The target is the ribonuclease P protein component from Gammaproteobacteria: MDAGLSGITGFPREVRLTRGVEFQRVFQQGKRLHVNGLNARAAANTVGFPRLGMAIAKKALRRAHERNRIRRLVRESFRQHQARLPAVDLVIMCRTDVLNMSNTDIFQQLEGLWLRLHKLYSAGLGNPNETALP

Our starting binder is a nanobody, numbered sequentially along its chain: QVQLVESGGGLVQAGGSLRLSCAASGFDLDDAAMYWYRQAPGKEREWVAAIIFIFGIIRYADSVKGRFTISRDNAKNTVYLQMNSLKPEDTAVYYCNVLAVVDEYGNKNYWGQGTQVTVSA

Structure prediction before any mutation:
């Protein structure tokens, strides 16, 4: 049950980017956001809540367990923060140097990313679709 | 401009308590995350606790869970670390660290100068 943005606590399918066109829009229109070990693109959306896509390339992290570790950390951090995040579509990517970071380091970088997203889009927290008409 | 002033360190016997303060200026606590780190002589700096204000998230290192509590006072723009049941292995310089959003392109980390905590057996 979605009791507004504050009521979303899991990682259900509705908060996932799953379609190629959704990823393309974010890559083409999104703002670039960089933190240590991770790259991100974010674009305002019209669905009214944050959505997360991950593009963790095999070229960046060759081993499956490495990619799965990063996916788990990103999902967990997103899950914990999503109730306060703005209505953006977000794609997370990583660089190879993320392998040299502890889980604590990665969480700190993700927290910095969430703070930037909040700051960039928080003026419209009650109006996430400023460019969309009803 | 961000400035951080730590205080509250000192010498205490094992089992005792101290409260560290980190007074911050130049940013709104709601636009930041604050972290406590510590560094013992000859050791790597280690993370102790975090508070991410706008998200209401508090995290602790396993070594201090149940003994240390992080809290805030918005009226004074100050973060506290209440340290109870102190052990000799808690002896270290404790650092306040702030991750603040400075513009749409980046965050900055700011560090205090540290406050010495010494726990005698």
């Amino acid at each position: 049950m979605d009791a507004g943005l504050s009521g979303i606590t899991g990682f259900p399918r509705e908060v996932r980017l799953t379609r190629g066109v959704e990823f393309q829009r974010v890559f083409q229109q999104g703002k670039r956001l960089h933190v240590n070990g991770l790259n991100a693109r974010a674009a305002a959306n019209t669905v009214g809540f944050p959505r997360l896509g991950m593009a963790i390339a095999k070229k960046a992290l060759r081993r499956a367990h490495e990619r799965n570790r990063i996916r788990r950390l990103v999902r967990e951090s997103f899950r914990q923060h999503q109730a306060r995040l703005p209505a953006v579509d977000l794609v997370i990517m990583c660089r190879t140097d993320v392998l040299n970071m502890s889980n604590t380091d990665i969480f700190q970088q993700l927290e910095g990313l969430w703070l930037r997203l909040h700051k960039l889009y928080s003026a419209g927290l009650g109006n996430p679709n400023e460019t969309a008409l009803p | 401009q961000v400035q951080l002033v730590e205080s509250g360190g000192g010498l205490v016997q094992a089992g005792g308590s101290l409260r560290l303060s980190c007074a911050a200026s130049g940013f709104d606590l709601d636009d930041a995350a604050m972290y406590w780190y510590r560094q013992a002589p000859g050791k790597e700096r280690e993370w102790v606790a975090a508070i991410i204000f706008i998200f209401g998230i508090i995290r602790y290192a396993d070594s201090v869970k149940g003994r240390f509590t992080i809290s805030r006072d918005n009226a004074k723009n100050t973060v506290y670390l209440q340290m109870n049941s102190l052990k000799p292995e808690d002896t270290a310089v404790y650092y306040c660290n702030v991750l603040a959003v400075v513009d749409e392109y980046g965050n900055k980390n700011y560090w205090g100068q540290g406050t010495q905590v010494t726990v005698s057996a």

Every structure and binding effect here comes from computation, not experiment.

## Variant 1

We begin with A32->L in the binder's CDR1 and I52->Y in CDR2. A32 grazes target L115, while I52 rests against target E111. The pair scores far below the starting design, which remains our baseline. No reliable binding pose emerges. Both replacements add bulk, so crowding is plausible, but we can't single out either.

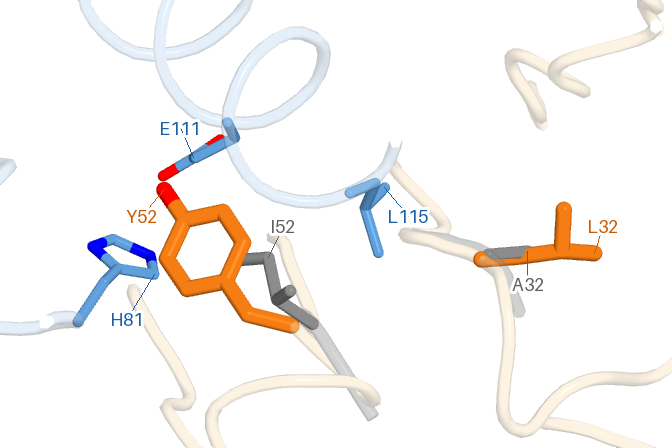
A32->L and I52->Y overlaid on the earlier pose, with old side chains gray, new ones orange, and target H81, E111 and L115 blue. Only one of the repeated predictions is pictured each time, with dashes for its possible hydrogen bonds; the discussion ignores those that don't recur across predictions.

## Variant 2

Next come I54->W and R59->H, both in CDR2. I54 lies against target H118 and hydrogen-bonds through its backbone to target R84, and R59 forms a salt bridge with target E111. Together they are predicted to be harmless, but no improvement, so we keep neither. W54 adds packing and hydrogen bonding with R84, while H59 trades the salt bridge for a hydrogen bond to target Q80. Gain and loss may cancel.

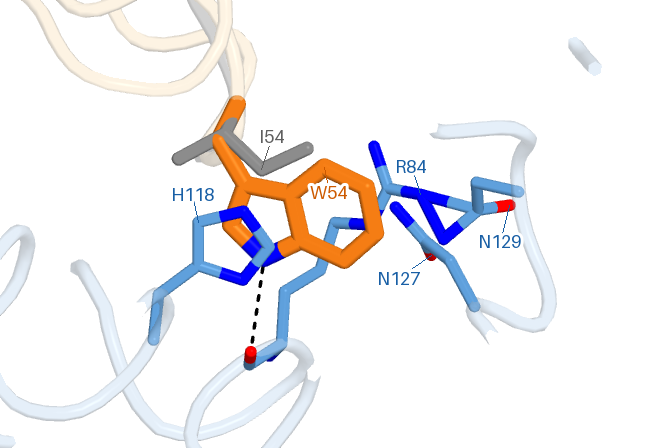
I54->W near target R84 and H118, with the old binder overlaid on the new pose.

## Variant 3

Now take F55->L in CDR2 with Y105->R in CDR3. F55 nestles among target H81, R84, L85, W114 and L115, and Y105's backbone hydrogen-bonds to target R116. This variant comes out behind in the prediction. L55 reaches target H118 but loses H81, R84 and L85, R105 only brushes target H34, and neighboring contacts shift. Leucine probably fills the pocket less well than an aromatic ring, though losing the R116 bond could also matter.

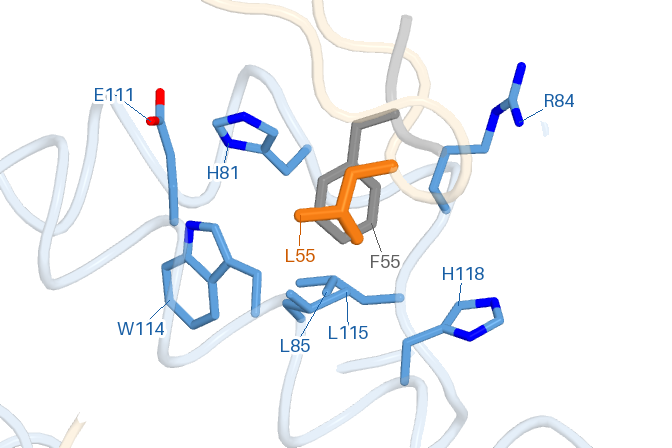
F55->L among target H81, R84, L85, W114, L115 and H118.

## Variant 4

What about A32->G with N109->R? A32 has its light contact with target L115, and N109, in CDR3, has no consistent partner. The combination is predicted to be helpful and becomes the baseline. R109 hydrogen-bonds to target Q108 and G32 still grazes L115, although binder D31 loses its packing and salt bridge with target K119. Arginine's longer reach may explain the gain, but glycine could contribute too.

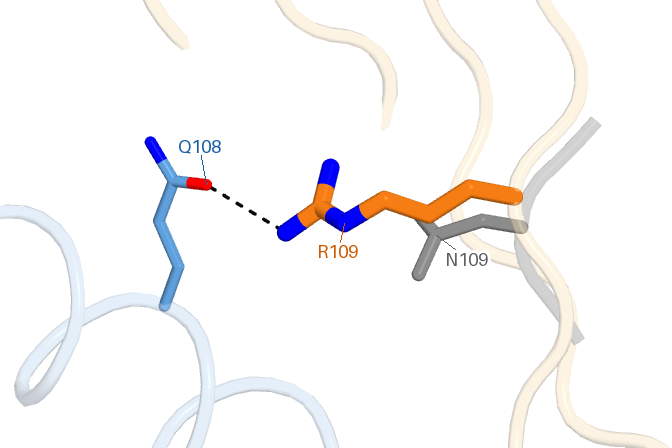
N109->R beside target Q108.

## Variant 5

Here we have N107->E alone, where the binder's CDR3 lies against target G112 and R116. It scores level with the baseline, so asparagine stays. E107 forms a salt bridge with R116 in place of the earlier packing, and binder D31 regains its bridge to target K119. These charge pairs may only just repay the lost packing and the cost of shedding water.

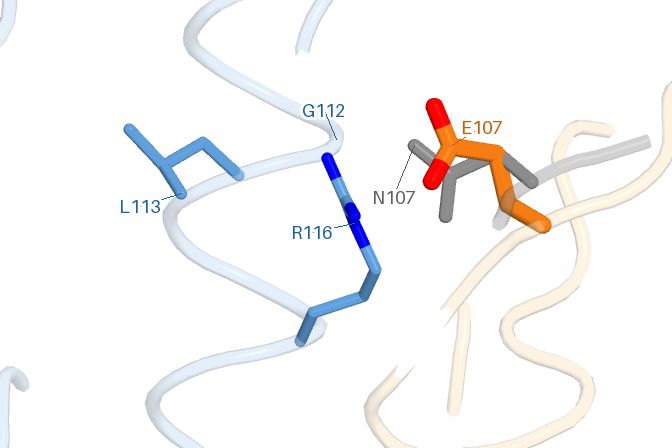
N107->E near target G112, L113 and R116.

## Variant 6

N107->Q lengthens that same side chain against target G112 and R116 while keeping its amide. The prediction is a tie, and the baseline holds. Q107 retains the packing with G112 alone, and binder D31 again pairs with target K119. The position seems tolerant of different polar residues.

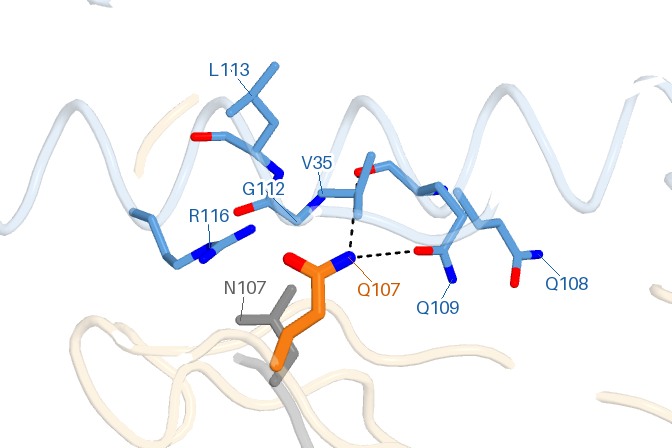
N107->Q near target Q109, G112 and R116.

## Variant 7

Consider Y35->H, F55->L and Y105->H together. Y35, in CDR1, leans on target Q108 and hydrogen-bonds to target E111. F55 fills the pocket by target W114, and Y105's backbone bonds to target R116. The variant comes out far behind in the prediction, with no dependable pose. Shrinking these aromatic residues may remove too much support at once, but we can't apportion the damage.

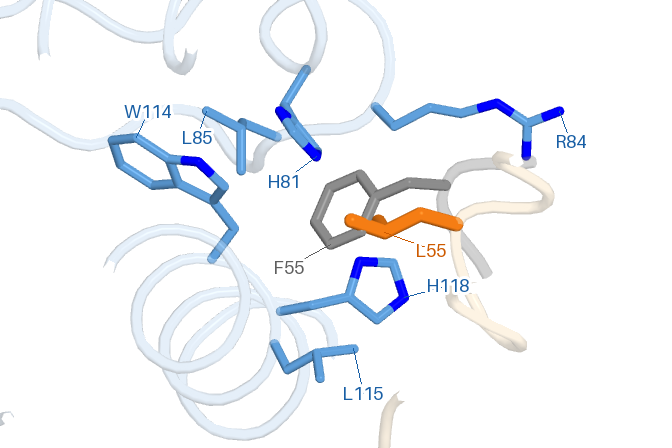
F55->L with target H81, R84, L85, W114 and L115.

## Variant 8

Now we combine I54->E, R59->L and D103->E. I54 contacts target R84 and H118, R59 currently hydrogen-bonds to target Q80, and D103 in CDR3 skims target R116. This set is predicted to be very harmful. The binder can't be placed with confidence, so we have no new contacts to read. Putting a charge at a packing position could be costly, as could removing arginine's polar tip.

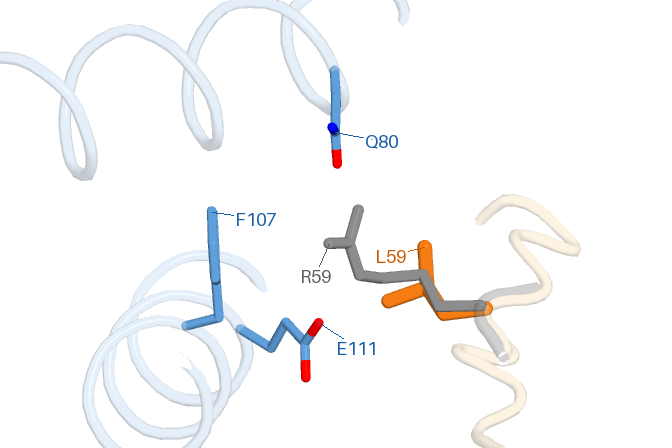
R59->L overlaid on the earlier pose, near target Q80, F107 and E111.

## Variant 9

A33->R in CDR1 comes with R59->K. A33 sits at the edge of target L115, and R59 bonds to target Q80. The result scores far below the baseline, without a trustworthy pose. A long, charged arginine may not fit beside that leucine. Lysine, meanwhile, preserves the charge at binder position 59 but not the hydrogen-bonding geometry, so either replacement could be responsible.

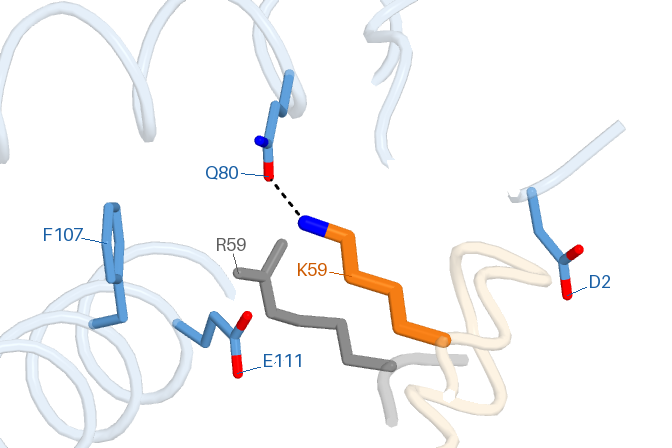
R59->K near target Q80, F107 and E111.

## Variant 10

F53->V changes a CDR2 residue that has no lasting contact with the target. It comes out ahead in the prediction, and we carry it forward. V53 merely grazes target R84. Nearby, binder F55 gains target H118 and binder R59 gains target F107, while binder I52 loses target L115. The benefit may be indirect, with a smaller side chain letting the loop settle differently.

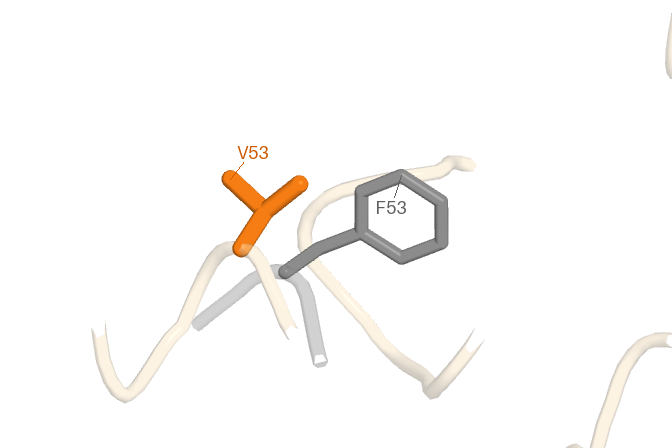
F53->V, with no target residue close enough to draw.

## Variant 11

Our next pair is G32->R and F55->V. G32 lightly touches target L115, and F55 contacts target H81, R84, L85, W114, L115 and H118. These replacements are predicted to be strongly harmful, and no convincing complex forms. Valine may leave the pocket underfilled, while arginine may crowd a tight spot, as the earlier leucine at binder position 32 may have done.

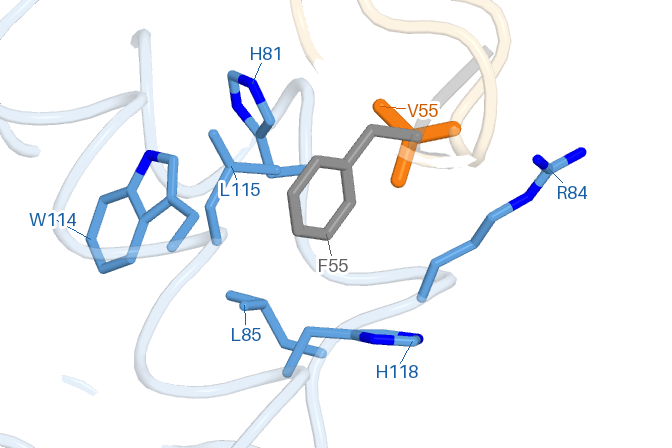
F55->V overlaid on the earlier pose, among target H81, L85, W114 and L115.

## Variant 12

I57->V trims a methyl group from a CDR2 side chain resting on target Q80 and H81. The variant scores above the baseline and takes its place. V57 touches the same partners, so the contacts don't explain the gain.

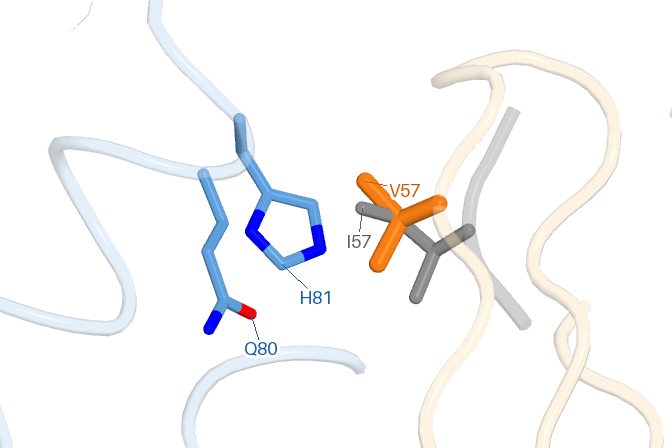
I57->V beside target Q80 and H81.

## Variant 13

Here I54->L joins E104->P and G106->S in CDR3. I54 has its backbone bond to target R84 and its packing with target H118. E104's backbone bonds to target R116, which G106 just brushes. The set is predicted to be helpful, and all three enter the baseline.

L54 keeps its partners and adds target L115, P104 exchanges the bond for packing against target L120, and S106 still only brushes R116. Binder Y105 gains target L33 and L120, and binder I52 recovers L115, though binder F55 loses H118. Broader hydrophobic contact is a likely reason, but no one replacement can take the credit.

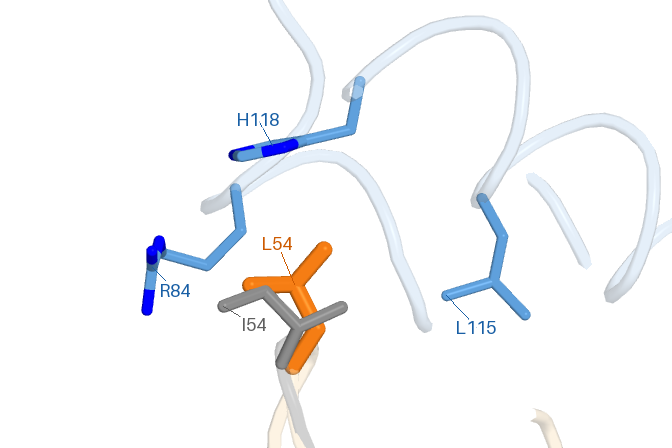
I54->L with target R84, L115 and H118.

## Variant 14

L54->G removes the side chain lying against target L115 and H118, at a residue whose backbone bonds to target R84. In the prediction it comes out far behind. G54's backbone now bonds to H118, binder G56 takes over R84, and binder V57, P104 and N107 each lose packing. Glycine probably both empties a hydrophobic site and loosens the loop.

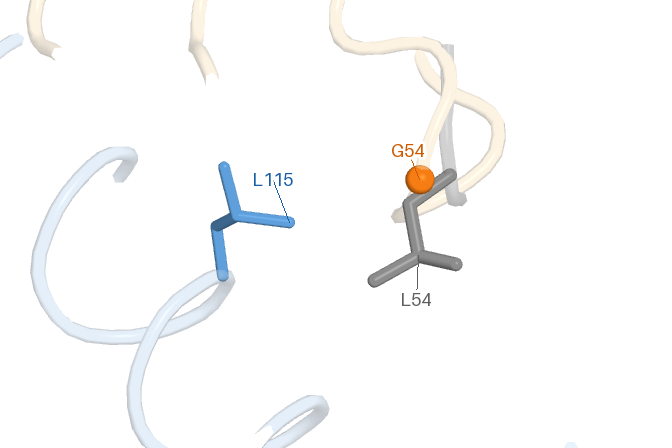
L54->G near target L115, with the old binder overlaid on the new pose.

## Variant 15

S106->T adds a methyl group where the binder skims target R116. It scores about even with the baseline and isn't kept. T106 remains in marginal contact, although binder P104 picks up target K119. This side chain probably sits too far out to matter much.

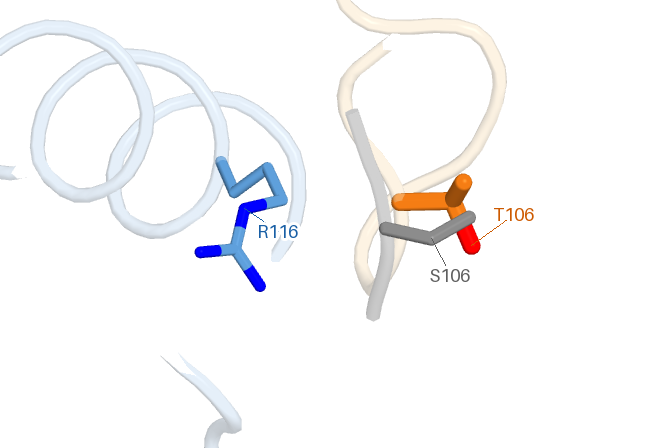
S106->T beside target R116.

## Variant 16

N107->S shortens a residue that now lies against target G112 and R116, hydrogen-bonding to R116 and to the G112 backbone. The replacement is predicted to be harmless, with no gain, and the baseline stands. S107 has no stable contact and binder Y105 loses target L33, but binder P104 gains a backbone bond to R116 and packing with target K119. The loop may be compensating.

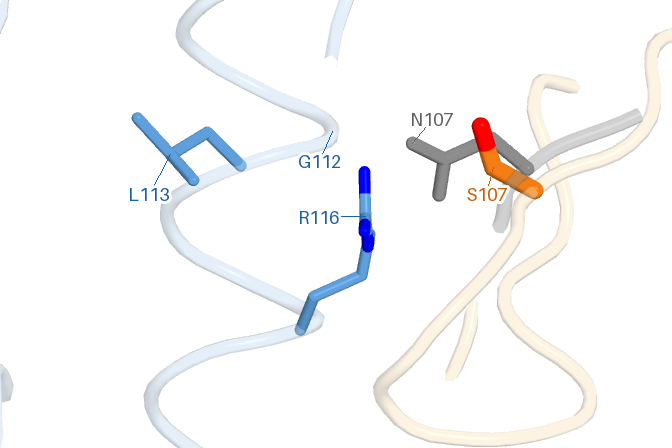
N107->S near target G112, L113 and R116.

## What this target wants

The best design is variant 13, which scores far above the start and carries A32->G, F53->V, I54->L, I57->V, E104->P, G106->S and N109->R.

Here is its sequence: QVQLVESGGGLVQAGGSLRLSCAASGFDLDDGAMYWYRQAPGKEREWVAAIIVLFGVIRYADSVKGRFTISRDNAKNTVYLQMNSLKPEDTAVYYCNVLAVVDPYSNKRYWGQGTQVTVSA

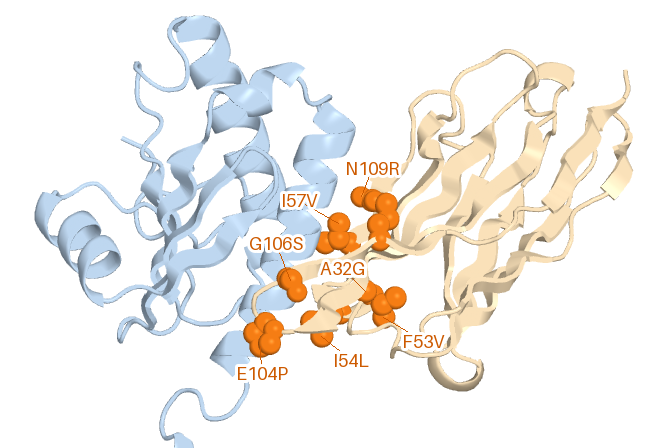
The final complex, with the target pale blue, the binder pale orange and the changed side chains as orange spheres.

The predictions favor a hydrophobic CDR2 against target H81, R84, L85, W114, L115 and H118. Give binder position 54 a substantial nonpolar side chain such as leucine, and avoid glycine there. Keep binder F55, since every variant that shrinks it falls behind, though always alongside other replacements. At binder positions 53 and 57, valine is favored over the larger originals.

Around that core, the favored design has polar partners: binder Y35 and R59 for target E111, and binder Y37 and R109 for target Q108. Framework W47 rests on target T104. In CDR3, binder V101, P104 and Y105 cover the target's leucines L115, L120 and L33, while binder position 107 accepts several polar residues.

The predictions also caution against bulk at binder positions 32 and 33 and charge at 54, although that evidence comes from combined replacements. Overall they favor close nonpolar fit, and an added salt bridge need not improve predicted binding.